# Redesigning a minibinder for a glycolipid transfer protein domain

The target was a glycolipid transfer protein domain-containing protein from Hymenoptera.

Target sequence: MRQIPTKIMLSPSSSAGDNKAVLANEIEVLFPNIIDDKIGTVEFLDAARGIVRIIEKLGKVFAPVKYDIQGNINKLTTRYAKDEEKNATLQDMILIEKNTETDLIATDALMWLTRGLHMILLFFEQIVEDAKTTTPTEDLVAFLKKAYKEALEPYHGWMAQQLFDLLSLMVPTRSQLLQALTNKQTTENSTVIENMEFYLQRLQKNVSVIQSFYKANNLDPSR

Starting binder sequence: SEEEKRKRVRRKIKFLKYMLETVRAILEDMDEFSEEKKEEALAVLERILEDIAMYFRDGEFDPDDELYKELRRFYEETLEAIKELIERIKKSLQ

The two are predicted to dock like this:
Amino acid sequence: MRQIPTKIMLSPSSSAGDNKAVLANEIEVLFPNIIDDKIGTVEFLDAARGIVRIIEKLGKVFAPVKYDIQGNINKLTTRYAKDEEKNATLQDMILIEKNTETDLIATDALMWLTRGLHMILLFFEQIVEDAKTTTPTEDLVAFLKKAYKEALEPYHGWMAQQLFDLLSLMVPTRSQLLQALTNKQTTENSTVIENMEFYLQRLQKNVSVIQSFYKANNLDPSR
Amino acid sequence: SEEEKRKRVRRKIKFLKYMLETVRAILEDMDEFSEEKKEEALAVLERILEDIAMYFRDGEFDPDDELYKELRRFYEETLEAIKELIERIKKSLQ
């Protein structure tokens, strides 16, 4: 697979200039627009690689989370490469696998990747909403736990739940997180929050479409 | 099957490695924790300590099998790290 530039701008037009660098001090690839209820595979995977870079900035203790997400991206990339034309959208790729394979590797990988993306979405949405208050909280543990409870906890066994409870204690503070996302640049927090909110709108649509697709097609995790 | 049983053991080893790394990271940073965060850490760690033996039953252990030796090693290292962290948190909260 050719290396794809990480600085491709996917917005139809910029309403606040080119603010992509603000989220991570690198241009992060937006999650794709939904076209005919389908999601372009290459565009989605490029955006998901941007999530891996965001998790790297949360701290080295989150390496297990990073590796899990990267592993699922790798499985999807491998499936995509088997037939780039027929696998051009996520939905087509998953349905082809379901109809031709016994071991649903990509179907499982996308399901777990989407659950992880859903948790990340819910976590950052709380930060955006909290920024609208007079005194945003520095302690993000409760936000992370709430996101986990909704997005991942129902699918985790006892050991994974205990590991999460321990990991949650190590989440950076609000100030540390915002600093890490800008690589300590002079960008104002209000601008970072606005860019985060815009980024999250694209992520939310992709998560929702994938979840609806799995539900409509009775796609259970293969485990 | 024997192959599925070994896969289960490998997953247990993977989770123990991550738990051990996390416990060690908390041990390094705990002096910076608030009293509330220390109490939360203690509650989680004591819950783990209480139940972890049931999760890693000795009846499945084969002392001559290298995979099961690895499981036992990480189990014991993780248990020791948890006990050390609990004691340090308790002393810090006195």

Every structure and binding outcome described here was predicted by computer, and none was measured.

1. When the binder's threonine 22 was changed to arginine and aspartate 51 to glutamate, predicted binding went down. Arg22, in the first helix, hydrogen-bonded to the backbone of target Val61 but lost threonine's contact with target Leu167. Glu51, in the second helix, added a hydrogen bond to target Trp158. The new bonds may not have repaid the cost of placing a long, charged arginine among hydrophobic residues.

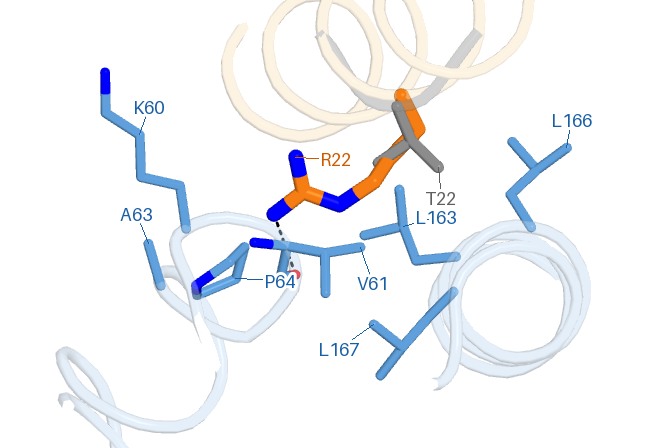
Threonine 22 to arginine, with the old side chain gray, the new one orange, and target residues including Val61, Pro64 and Leu167 blue. Dashes in these pictures mark polar contacts in a single prediction; the text counts only contacts that most of the models share.

2. The mutant with leucine 45 to methionine and tyrosine 55 to leucine, modelled with the target, seemed a weaker binder. Met45 still touched target Leu166, but Leu55 lost tyrosine's contact with target Trp158, suggesting that the aromatic ring had supplied useful reach.

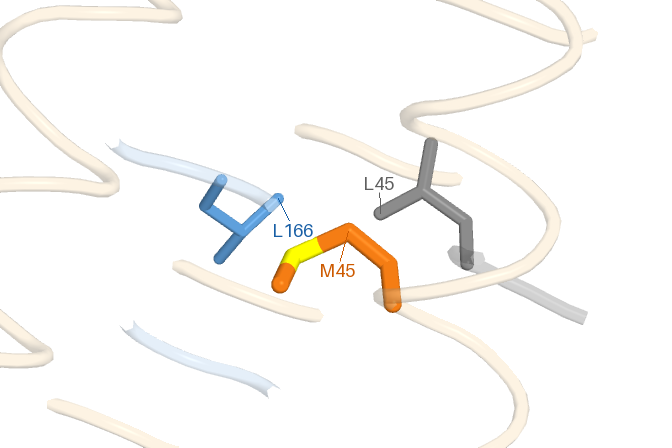
Leucine 45 to methionine, beside target Leu166.

3. With isoleucine 26 to leucine and isoleucine 48 to leucine, the binder was predicted to underperform the parent sequence. Both positions kept their target partners: Leu166 and Met170 for position 26, Gln162 and Leu166 for position 48. Binder Phe33 slipped off target Leu169, but the contacts otherwise explained little.

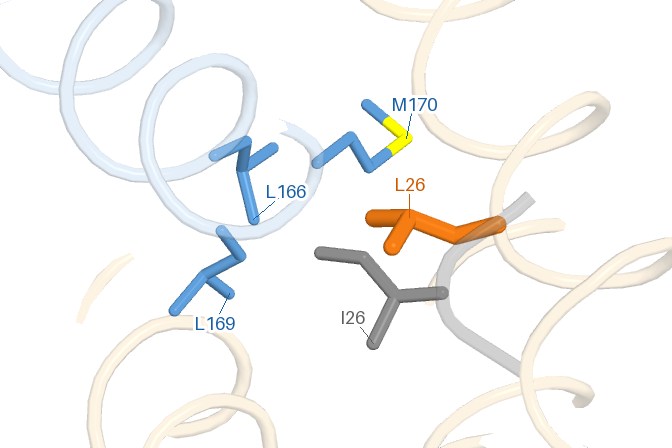
Isoleucine 26 to leucine, with target Leu166, Leu169 and Met170.

4. Changing leucine 16 to valine and isoleucine 48 to threonine left predicted binding about where it was. Position 16 only grazed target Met159 either way. Thr48 traded packing against target Gln162 and Leu166 for a hydrogen bond to that glutamine, perhaps an even exchange.

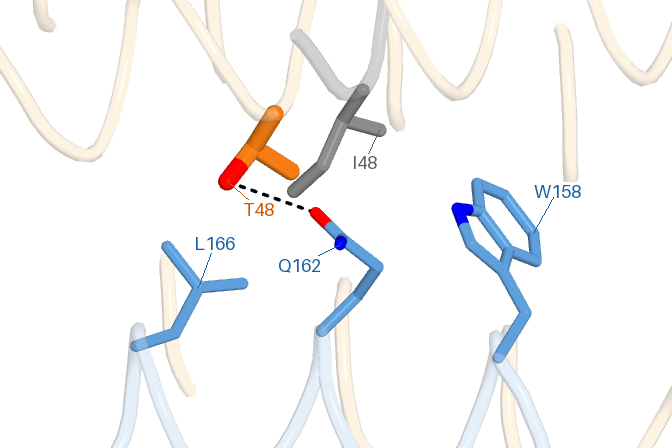
Isoleucine 48 to threonine, with target Trp158, Gln162 and Leu166.

5. The mutant carrying tyrosine 18 to methionine and aspartate 29 to isoleucine seemed no different as a binder in the model. Met18 covered target Pro64 and Leu163 as tyrosine had, and Ile29 retained the contact with target Met170.

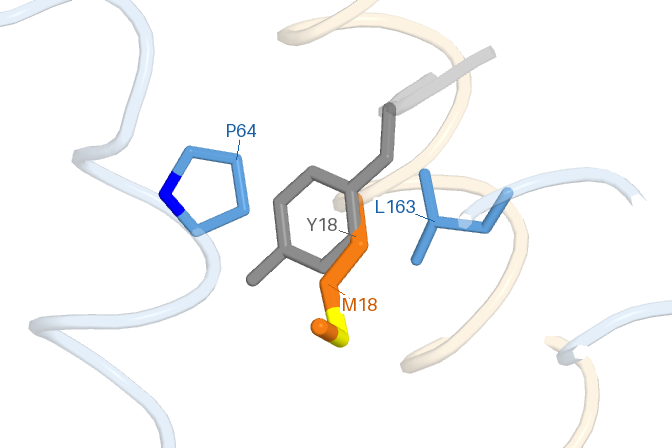
Tyrosine 18 to methionine, with target Pro64 and Leu163.

6. With phenylalanine 15 to alanine and threonine 22 to arginine, predicted binding fell far below that of the parent sequence. Ala15 kept target Met159 but lost target Ala160 and Leu163, while Arg22 left the target's Leu166 and Leu167 for its Pro64. Giving up hydrophobic contact at two places on the first helix probably did the damage.

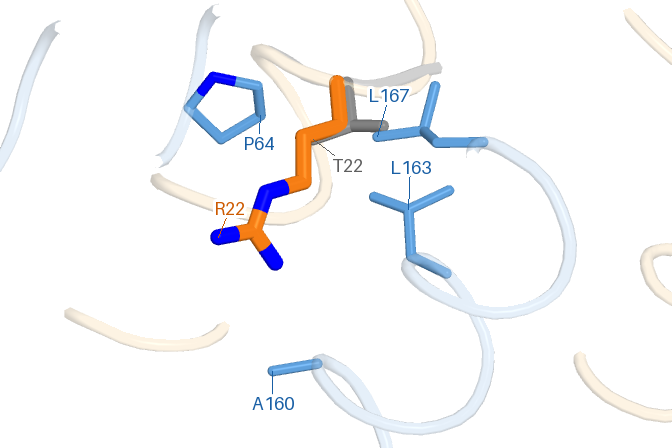
Threonine 22 to arginine, with the old binder overlaid on the new pose near target Pro64, Leu163 and Leu167.

7. When arginine 47 was changed to tyrosine and isoleucine 48 to threonine, computed binding stayed roughly level. Position 47 lost its salt bridge to target Asp165, but the tyrosine lay against target Gln162, and both new side chains hydrogen-bonded to that glutamine, which may have compensated.

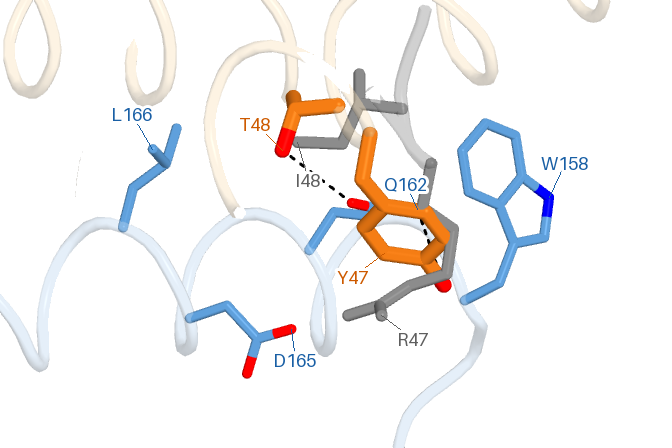
Arginine 47 to tyrosine and isoleucine 48 to threonine, near target Gln162 and Asp165.

8. The mutant combining phenylalanine 15 to alanine with leucine 16 to phenylalanine was modelled as a stronger binder, and became the parent sequence. Ala15 again touched only target Met159, but Phe16 now rested against that methionine, which leucine had merely brushed. Binder Met19 also gained target Leu166. Aromatic rings pair well with methionine, so moving the ring one position along may have suited this surface, though neither substitution was tested alone.

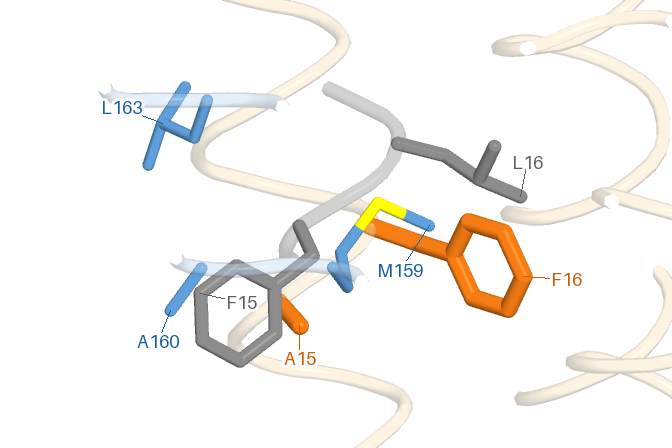
Phenylalanine 15 to alanine and leucine 16 to phenylalanine, with target Met159, Ala160 and Leu163.

9. With phenylalanine 33 to tyrosine and isoleucine 52 to alanine, the binder was predicted to perform like its new parent. In the binder's loop, Tyr33 kept target Met170 but lost target Leu169. Position 52 switched from the target's Met159 to its Trp158, so both sites appeared to have some latitude.

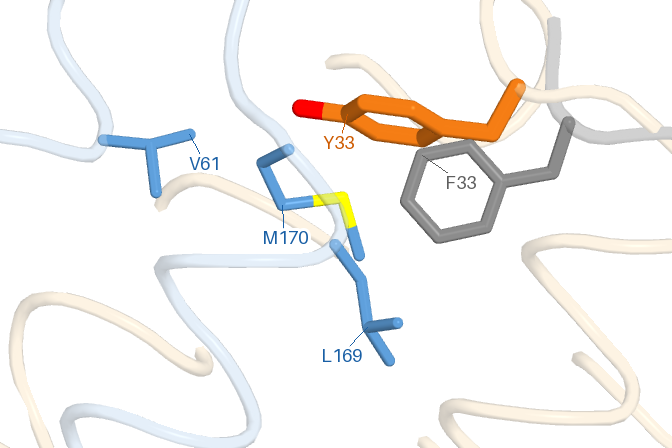
Phenylalanine 33 to tyrosine, with target Val61, Leu169 and Met170.

10. Changing glutamate 28 to lysine and arginine 47 to valine sent predicted binding sharply down. Salt bridges vanished between position 28 and target Lys60, and between position 47 and target Asp165. Losing the latter had been tolerated in mutant 7, so likelier causes were the charge reversal near the target's lysine, valine's inability to keep the hydrogen bond to target Gln162, or both.

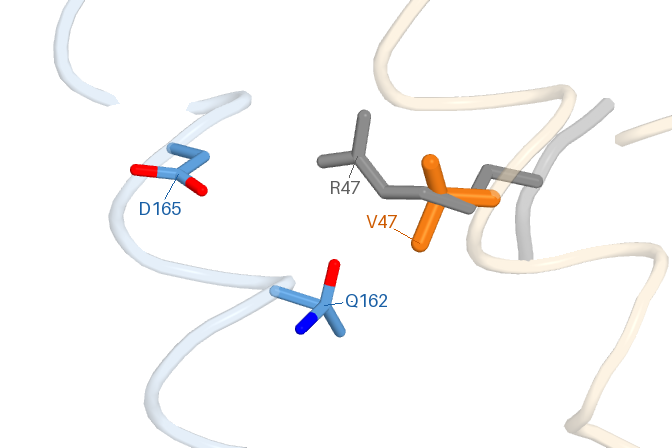
Arginine 47 to valine, with target Gln162 and Asp165.

11. The mutant with lysine 14 to arginine and alanine 25 to serine appeared to bind much like the parent when modelled. Position 14 lost its salt bridge to target Asp68, which suggested that this pairing was dispensable. Ser25, still small, kept alanine's contacts with target Lys60 and Met170.

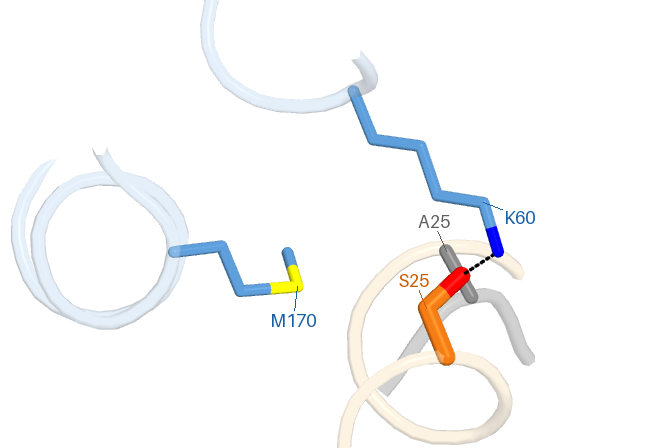
Alanine 25 to serine, with target Lys60 and Met170.

12. With glutamate 21 to methionine and threonine 22 to alanine, the binder was predicted to outperform the parent sequence, and both substitutions were carried forward. Met21 gave up glutamate's hydrogen bond to target Tyr67 but stayed against that residue and also reached target Pro64. Ala22 only skimmed target Leu163 and Leu167, where threonine had sat more closely. Replacing polar groups with nonpolar ones plausibly suited this largely hydrophobic patch, although the credit could not be divided.

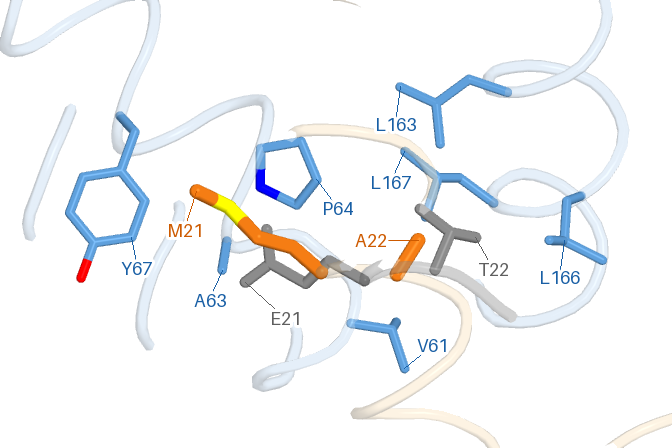
Glutamate 21 to methionine and threonine 22 to alanine, near target Pro64, Tyr67, Leu163 and Leu167.

13. When tyrosine 18 was changed to isoleucine and isoleucine 48 to phenylalanine, predicted binding dropped steeply. Ile18 still met target Pro64 but lost tyrosine's contact and hydrogen bond with target Asp68. Phe48 stayed on target Gln162, while binder Ile52 lost target Met159. Both the missing hydrogen bond and the extra bulk at position 48 could have contributed.

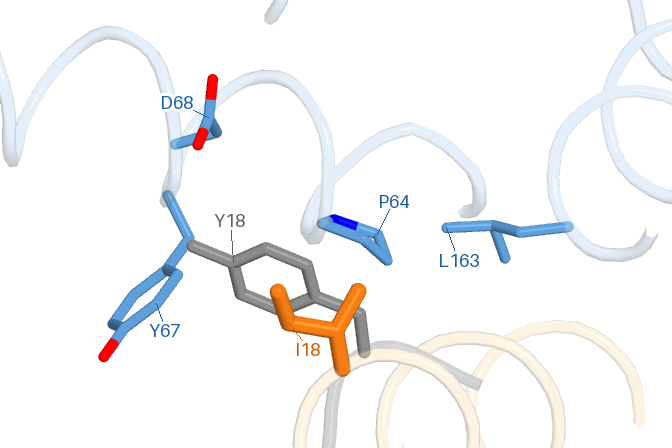
Tyrosine 18 to isoleucine, near target Pro64 and Asp68.

14. The mutant carrying alanine 41 to methionine and isoleucine 48 to aspartate seemed neither stronger nor weaker in the modelled complex. Alanine had hardly reached target Leu169, whereas Met41 spread across target Leu166, Leu169 and Met170. Asp48 remained against target Gln162. Either both substitutions mattered little, or a gain from one offset a loss from the other.

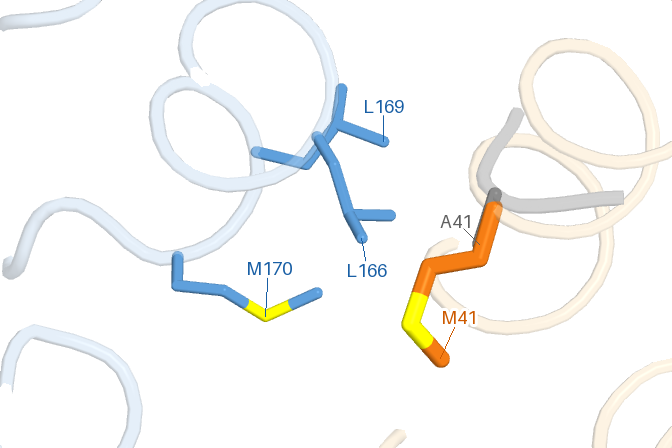
Alanine 41 to methionine, with target Leu166, Leu169 and Met170.

15. With alanine 15 to isoleucine and alanine 22 to tryptophan, the binder was predicted to fall far short of the parent sequence. Trp22 pressed against target Val61, Pro64, Leu163, Leu167 and Met170. However, position 15 shifted from the target's Met159 to its Ala160, and binder Phe16 lost that methionine too. The larger side chains may have nudged the first helix out of its preferred fit.

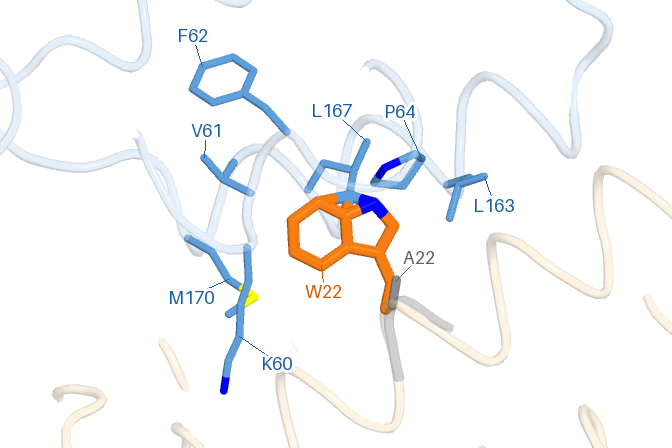
Alanine 22 to tryptophan, among target Val61, Pro64, Leu163, Leu167 and Met170.

16. Changing tyrosine 18 to isoleucine and phenylalanine 33 to leucine lowered predicted binding. Leu33 preserved the loop's contact with target Met170, but Ile18 again lost target Asp68, and binder Ile26 lost target Leu166. Methionine had been tolerated at position 18 in an earlier parent, so isoleucine's shorter, branched shape may have mattered alongside the missing hydrogen bond.

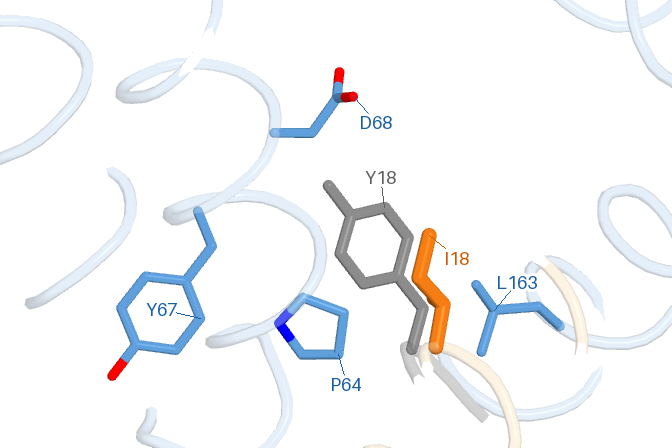
Tyrosine 18 to isoleucine, with target Pro64, Tyr67, Asp68 and Leu163.

The best predicted binder overall was mutant 12. It improved on the start by combining phenylalanine 15 to alanine, leucine 16 to phenylalanine, glutamate 21 to methionine and threonine 22 to alanine, and its interface was modelled with confidence.

Final binder sequence: SEEEKRKRVRRKIKAFKYMLMAVRAILEDMDEFSEEKKEEALAVLERILEDIAMYFRDGEFDPDDELYKELRRFYEETLEAIKELIERIKKSLQ

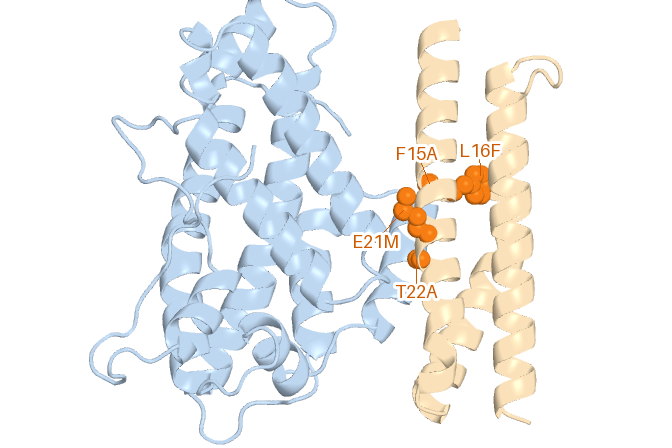
The final complex, with the target pale blue, the binder pale orange, and side chains that differ from the start as orange spheres.

Against this target, the predictions favored a first helix with well-placed nonpolar side chains: Phe16 beside a small Ala15 at target Met159, and Met21 beside a small Ala22 near target Pro64 and Tyr67. Position 18 suited a side chain with reach, such as the tyrosine spanning target Pro64 and Asp68. Binder Met19 and Ile26 extended the hydrophobic face over target Leu163, Leu166 and Met170.

Around that core, the predictions favored keeping an acidic Glu28 opposite target Lys60, an aromatic Tyr55 against target Trp158, and a hydrogen-bonding residue at position 47 near target Gln162 and Asp165. Position 48 accepted small polar residues. The choices to avoid were arginine or tryptophan at 22, isoleucine at 18, and lysine at 28 together with valine at 47; leucine and phenylalanine at 48 also appeared only in mutants predicted to be weaker. Because substitutions always came in pairs, these single-position preferences remained inferences, but extra contacts alone did not reliably improve predicted binding.